An arginine on a strand of the target, a bacterial antibiotic biosynthesis monooxygenase, stood out in the binding site, where it formed hydrogen bonds with a loop of the starting 63-residue minibinder. Nearby, the binder's first two helices lay against a helical surface bearing methionine and leucine side chains. All structures and binding outcomes described here were computed rather than measured.

Target sequence: MIGCGLLIRVHARPGREHDVEGFLREGCALVEDEVGTAAWIALRVNCTTFGAFVAFAAEEDRRAHLMGRLTTALLDRSDELFVRPPTIERVDVLGAKLPEAGKRLSHLGDLGY

Starting binder: SYPAELLQEMEEAIMQMDDADNEELLEALREANRLRRRAEDEDDPISYEEAEAMYQEFKRRFQ

This is the structural model for those sequences.
């Protein structure tokens, strides 16, 4: 169950736009073993602005992600890739609908039939 | 090790910065990363005094 998240926004330096995109595409691998990270969604907002939404069941999982490999790598490369520091907003999740491969058997079949 | 304990304290302090603005959050995370990397230097091992000094500076800046 998703309860909280992180809303991340970055602004690529001129000429580094593809590098930022590549970093975000690679980021899935860096969070693959984070059990508490329920979803990681990389975003291209426009040609120079990118971001991610990261979802967690609990605040403890969010805090673990903030100390994790992806966040560390983001901060390590910040001066190289971005015109200004990333923004990282801690948010409450008011509701979520996420696909689950092979687990959609809980769909209409769970309606008490 | 002793630096790992100080890092855990920094991480716990960052967990309590719910009202910190973005710049303060990023600076705290960068400082925790700085101690972690310093402590990983096997060619120039961090002393207890240096690790404690970094931790006290963190506390002074971020509570």
């Amino acid at each position: 169950m998703i309860g909280c998240g992180l809303l991340i926004r970055v602004h690529a330096r001129p000429g580094r736009e593809h590098d930022v995109e590549g970093f975000l595409r690679e980021g899935c691998a860096l969070v693959e073993d984070e059990v508490g990270t329920a979803a990681w969604i990389a975003l291209r907002v426009n040609c120079t602005t990118f971001g991610a939404f990261v979802a967690f069941a609990a605040e403890e999982d969010r805090r673990a992600h903030l100390m994790g490999r992806l966040t560390t790598a983001l901060l390590d490369r910040s001066d190289e890739l971005f015109v200004r520091p990333p923004t990282i907003e801690r948010v409450d999740v008011l509701g979520a609908k996420l696909p689950e491969a092979g687990k959609r058997l809980s769909h209409l079949g769970d309606l008490g039939y | 090790s002793y630096p790992a304990e100080l890092l855990q304290e920094m991480e716990e302090a960052i967990m309590q910065m719910d009202d910190a603005d973005n710049e303060e959050l990023l600076e705290a995370l960068r400082e925790a990363n700085r101690l972690r990397r310093r402590a990983e230097d096997e060619d120039d091992p961090i002393s207890y005094e240096e690790a404690e000094a970094m931790y006290q500076e963190f506390k002074r800046r971020f509570q």

Mutations were made in the binder, always on the best design so far, termed the parent sequence.

## Design 1: Glu11 and Ile14

Glu11 was changed to Phe and Ile14 to Trp; both original residues, in helix 1, touched target Met67. The design scored below the parent sequence. No reliable binding pose emerged, perhaps because two large rings crowded the same methionine.

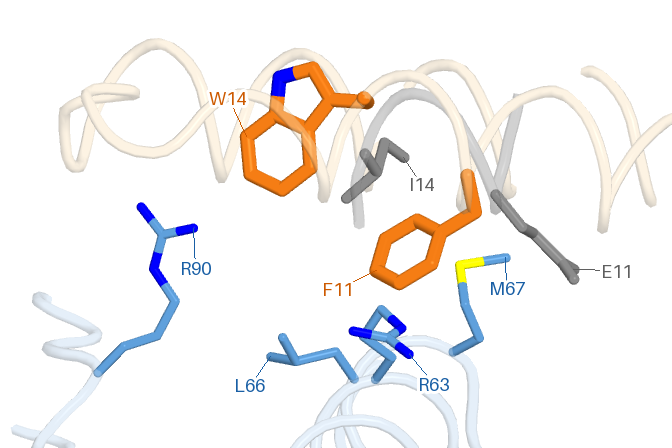
Glu11 to Phe and Ile14 to Trp, with old side chains in gray, new ones in orange, and target Arg63, Leu66, Met67 and Arg90 in blue. Here and below, any dashes link polar atoms that lie close in one sampled model; some don't hold up in repeat predictions, and the text doesn't count them.

## Design 2: Ala20, Asn22 and Leu29

This design combined Ala20 to Thr, Asn22 to Arg and Leu29 to Gln. The loop backbone at Ala20 had hydrogen-bonded to target Arg90. In helix 2, Asn22 had bonded to the backbone of target Pro86 and Ile88, while Leu29 rested on target Leu66, Met67 and Leu75. The combination was predicted to be very harmful, and the binder could not be placed with confidence. A polar glutamine on that hydrophobic patch was one plausible cause.

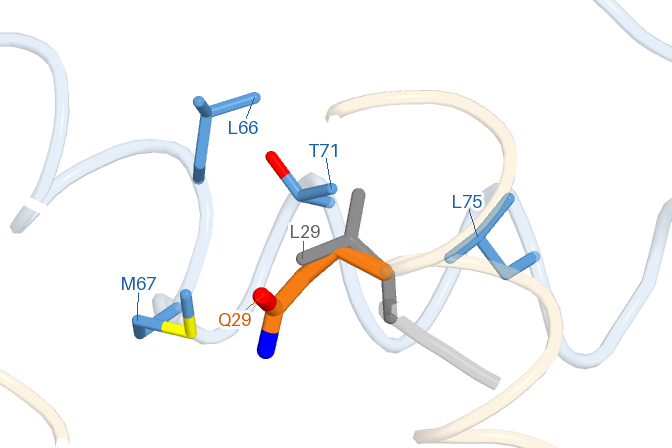
Leu29 to Gln, laid onto the earlier design's pose, with target Leu66, Met67, Thr71 and Leu75.

## Design 3: Met15 and Leu29

Met15 to Gln altered a helix 1 contact with target Arg63, and Leu29 to His altered the residue on the hydrophobic patch. The pair scored below the parent sequence and gave no dependable pose. Both mutations added polarity, which may have weakened nonpolar packing.

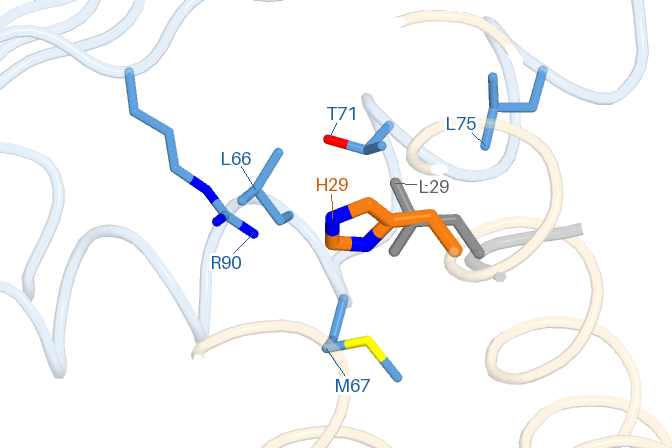
Leu29 to His beside target Leu66, Met67 and Leu75.

## Design 4: Glu11 and Asp43

Glu11 to Gln, beside target Met67, was paired with Asp43 to Glu, in a loop without steady target contact. These mutations were predicted to be harmless but brought no gain and were not kept. Gln11 still touched Met67, suggesting that this contact did not need a negative charge.

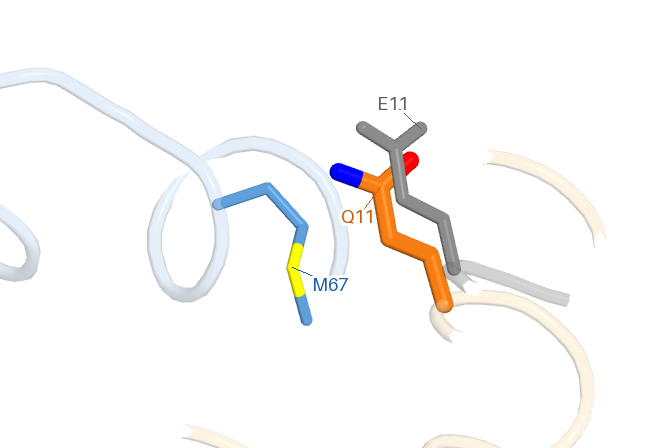
Glu11 to Gln next to target Met67.

## Design 5: Glu11 and Asp18

Glu11 to Phe, at the target Met67 contact, came with Asp18 to Trp, where the loop backbone had bonded to target Arg90. The design scored about level with the parent sequence, which was retained. Phe11 spread across target Arg63, Leu66 and Met67, but binder Ile14 and Leu29 lost touch with Met67, and Trp18 made no lasting contact. Gains and losses may have cancelled.

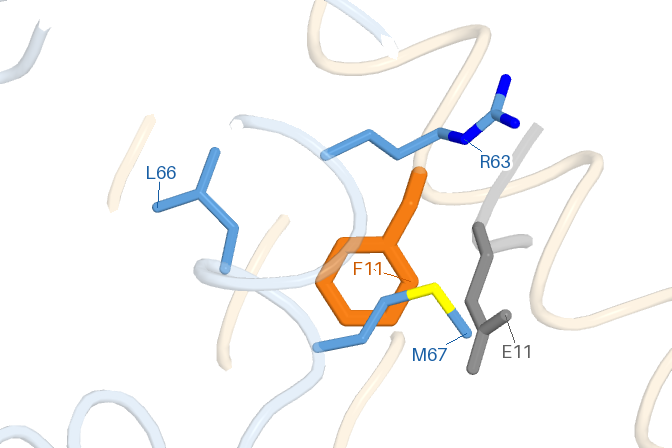
Glu11 to Phe with target Arg63, Leu66 and Met67.

## Design 6: Asp19 and Asp44

Asp19 to Glu and Asp44 to Asn changed loop residues that did not consistently reach the target. The predicted effect was neutral, and neither was carried forward. The new side chains also stayed clear of the interface, which probably explained the result.

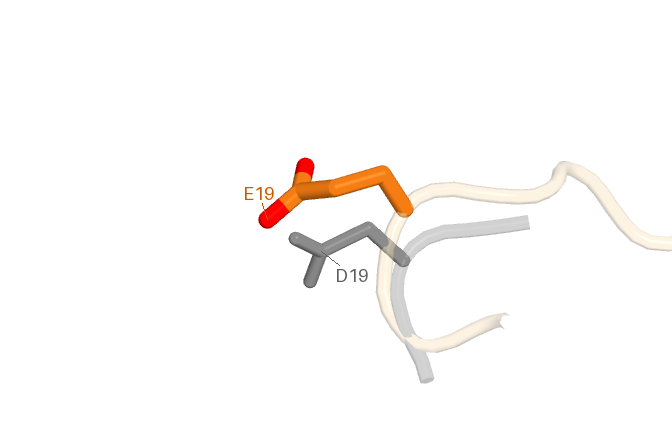
Asp19 to Glu, with no target residue close enough to be drawn.

## Design 7: Glu11 and Asn33

The mutations were Glu11 to Trp, facing target Met67, and Asn33 to Trp, where helix 2 met target Thr72. Together they were predicted to be harmful, leaving the pose uncertain. Since position 11 had tolerated a ring in design 5, bulk at position 33 was a reasonable suspect, though it was not tested alone.

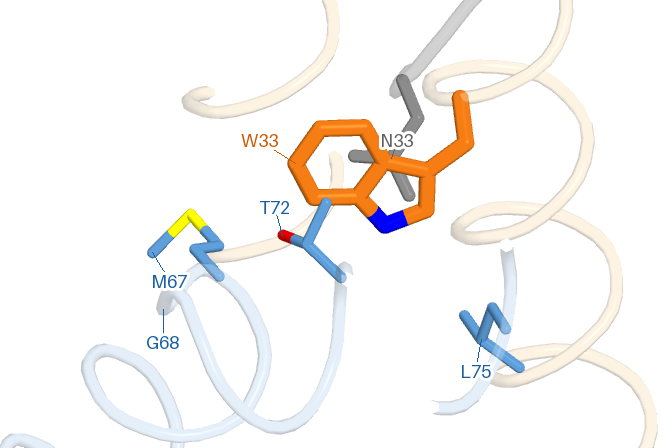
Asn33 to Trp near target Met67, Gly68, Thr72 and Leu75.

## Design 8: Glu11 and Leu29

Glu11 to Tyr and Leu29 to Ile replaced two neighbors of target Met67; the leucine had also touched target Leu66 and Leu75. The design scored much like the parent sequence and was not adopted. Tyr11 covered target Arg63, Leu66 and Met67, while Ile29 kept Leu66 and Leu75. Unlike glutamine or histidine, isoleucine presumably preserved the aliphatic surface this patch favored.

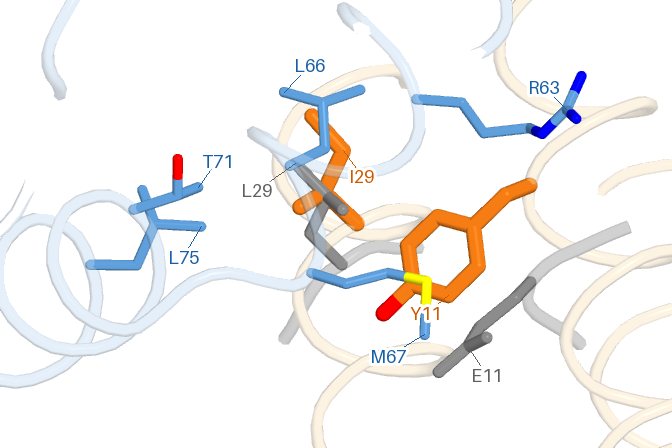
Leu29 to Ile and Glu11 to Tyr with target Arg63, Leu66, Met67 and Leu75.

## Design 9: Ala20 and Asn22

Ala20 to Ile was combined with Asn22 to Asp. The alanine's backbone had bonded to target Arg90, and the asparagine to the backbone of target Pro86 and Ile88. This design scored above the parent sequence and replaced it. Ile20 kept the backbone bond. Asp22 lay further along the strand, against target Ile88 and Glu89, and formed both a hydrogen bond to the backbone of Arg90 and a salt bridge with its side chain. Pairing a carboxylate with this positive residue was the likeliest source of the gain.

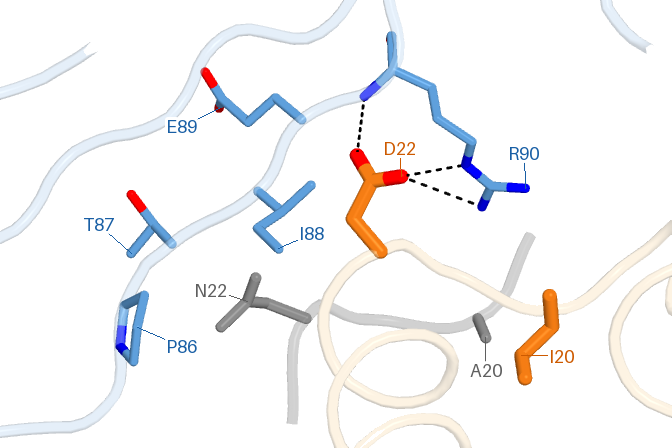
Asn22 to Asp and Ala20 to Ile alongside target Pro86 through Arg90.

## Design 10: Ile14, Leu26 and Leu29

Ile14 to Phe, Leu26 to Tyr and Leu29 to Tyr were introduced together. On the target, the first position had touched Met67, the second Ile88, and the third Leu66 and Met67. The result fell far below the parent sequence, with no trustworthy pose. The rigid rings were probably too large for spaces filled by aliphatic side chains.

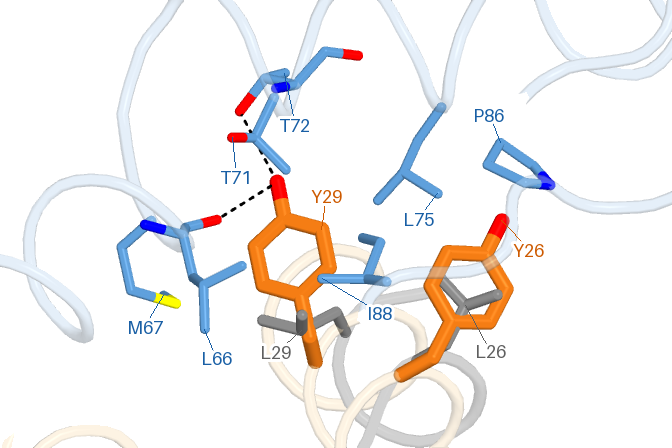
Leu29 to Tyr and Leu26 to Tyr among target Leu66, Met67, Leu75, Pro86 and Ile88.

## Design 11: Asp22 and Ile46

Asp22 to Asn reverted the salt-bridge partner of target Arg90, and Ile46 to Pro changed a loop residue outside the interface. The pair was predicted to be harmful. Asn22 returned to the backbone of target Pro86 and Ile88, and binder Leu25 lost contact with Arg90. This supported a role for the charge at position 22, although the proline could also have contributed.

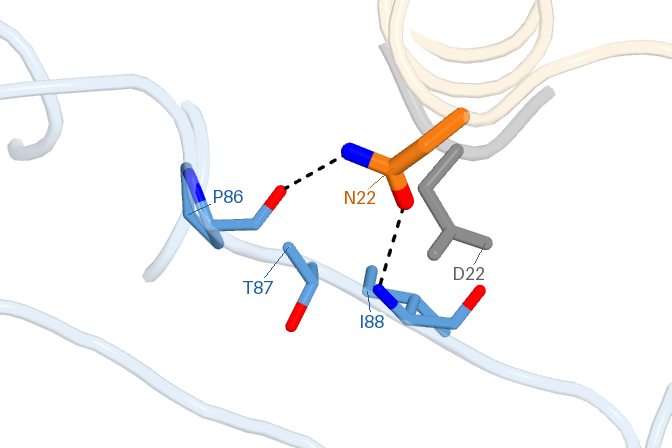
Asp22 to Asn, with the old binder laid onto the new pose, beside target Pro86, Thr87 and Ile88.

## Design 12: Ile14, Met15 and Arg30

Ile14 to Arg and Met15 to Val altered contacts with target Met67 and Arg63, respectively, while Arg30 to Glu reversed a charge that grazed target Leu75, Ser78 and Pro85. The design scored far below the parent sequence and had no well-defined pose. A charge against Met67, or a shorter, less helix-friendly valine, might have been responsible, but the effects could not be separated.

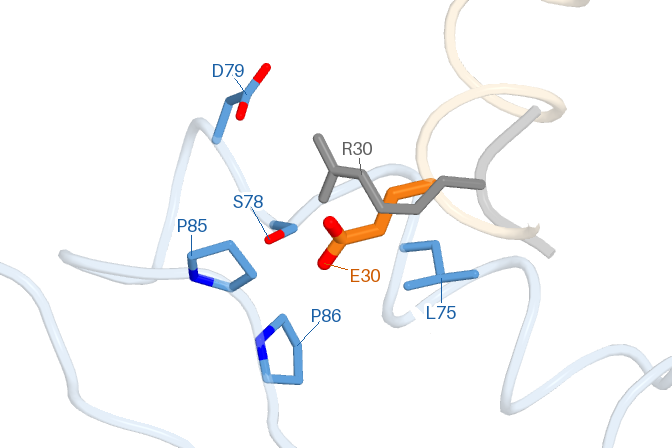
Arg30 to Glu near target Leu75, Ser78, Asp79 and Pro85.

## Design 13: Ile20 and Asp21

Ile20 to Ala restored the starting residue where the loop backbone bonded to target Arg90, and Asp21 to Ser changed a residue that only brushed that arginine. Predicted to be helpful, the pair entered the parent sequence. Contacts at both positions were unchanged, but binder Met17 regained a backbone bond to Arg90, and binder Asp18 formed a salt bridge with target Arg63, despite nearing the negative target Glu59. The benefit may therefore have come from a resettled loop.

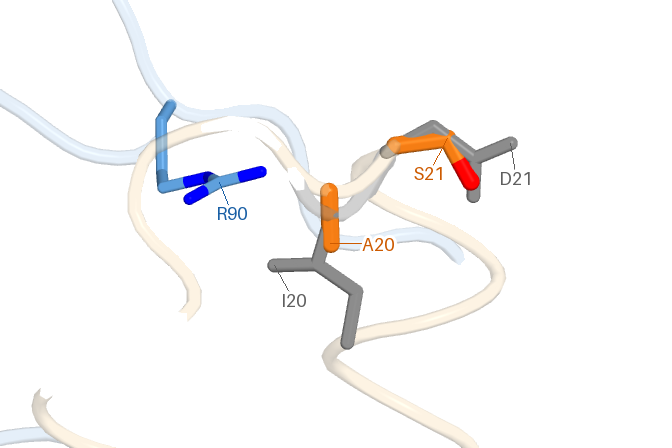
Ile20 to Ala and Asp21 to Ser beside target Arg90.

## Design 14: Glu11, Met17 and Leu26

This design carried Glu11 to Phe, Met17 to Phe and Leu26 to Glu. Glu11 had touched target Met67, the Met17 backbone had bonded to target Arg90, and Leu26 had skimmed target Leu75, Pro86 and Ile88. It scored below the parent sequence. Both phenylalanines kept the earlier contacts, and Glu26 hydrogen-bonded to the Ile88 backbone, but binder Ile14 left Met67. Placing a carboxylate in nonpolar surroundings may have cost more than the new bond returned.

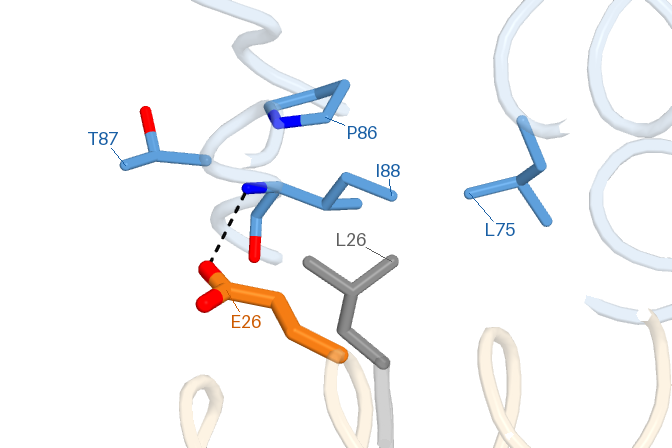
Leu26 to Glu with target Leu75, Pro86, Thr87 and Ile88.

## Design 15: Glu11 and Leu25

Glu11 to Val, at target Met67, accompanied Leu25 to Tyr, where helix 2 leaned on target Arg90. The mutations were predicted to be very harmful, and no convincing complex formed. Position 11 had accepted varied side chains, so tyrosine crowding Arg90 seemed the likelier cause.

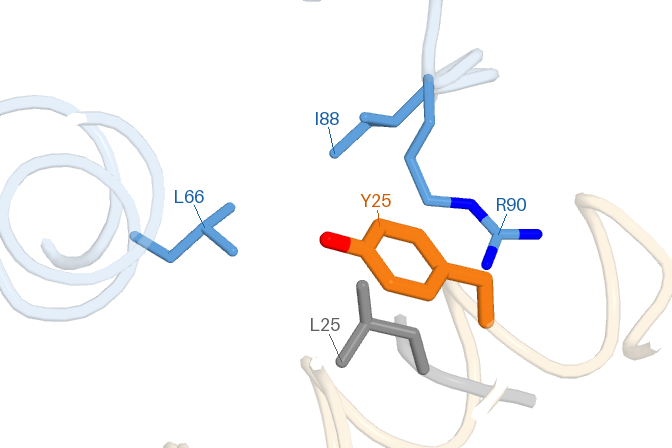
Leu25 to Tyr near target Leu66, Ile88 and Arg90.

## Design 16: Glu11, Arg30 and Tyr48

Glu11 to Gln, Arg30 to Met and Tyr48 to Asp were combined. Glu11 had contacted target Met67, Arg30 had lightly touched target Leu75 and Pro85, and Tyr48, in helix 3, had no regular target partner. The design scored above the parent sequence and was kept. Gln11 stayed on Met67, Met30 settled against Pro85, and Asp48 remained outside the interface. A flexible nonpolar chain on the proline ring offered a plausible explanation, though no design isolated it.

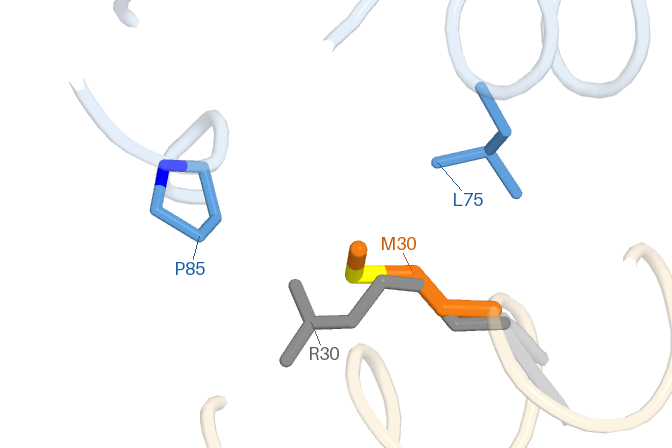
Arg30 to Met beside target Leu75 and Pro85.

## Interface preferences

Design 16 was the best overall, scoring far above the starting binder with a confidently predicted interface. It carried Glu11 to Gln, Asp21 to Ser, Asn22 to Asp, Arg30 to Met and Tyr48 to Asp.

Final binder: SYPAELLQEMQEAIMQMDDASDEELLEALMEANRLRRRAEDEDDPISDEEAEAMYQEFKRRFQ

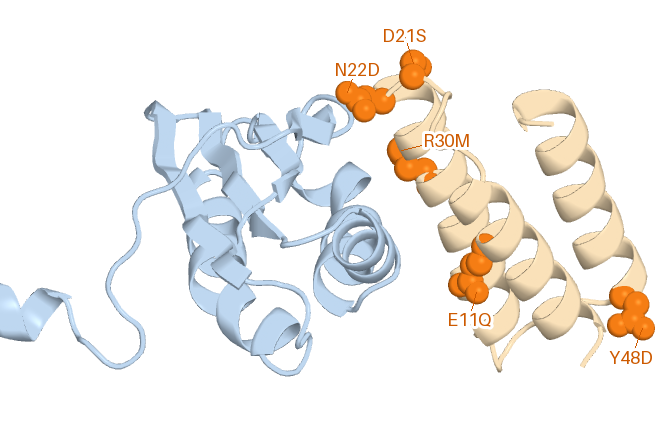
The whole final complex, with the target in pale blue, the binder in pale orange, and side chains that differ from the start as orange spheres.

The predictions favored a binder that surrounded target Arg90 with an aspartate at position 22, a leucine at 25 and backbone hydrogen bonds from 17 and 20. They also favored nonpolar, nonaromatic side chains: Ile14, Met15 and Leu29 around target Met67, Leu26 on target Ile88, and Met30 on target Pro85. Opposite charges completed the modelled interface, pairing binder Asp18 with target Arg63, and binder Arg36 and Arg37 with target Asp76, which also hydrogen-bonded to binder Asn33.

Position 11 tolerated several side chains, and conservative loop mutations outside the interface made little difference. The predictions disfavored designs with aromatic rings at 14, 25, 26, 29 or 33, with polar or charged residues at 14, 15, 26 or 29, or with Asp22 reverted. Because mutations always came in groups, these preferences remained inferences.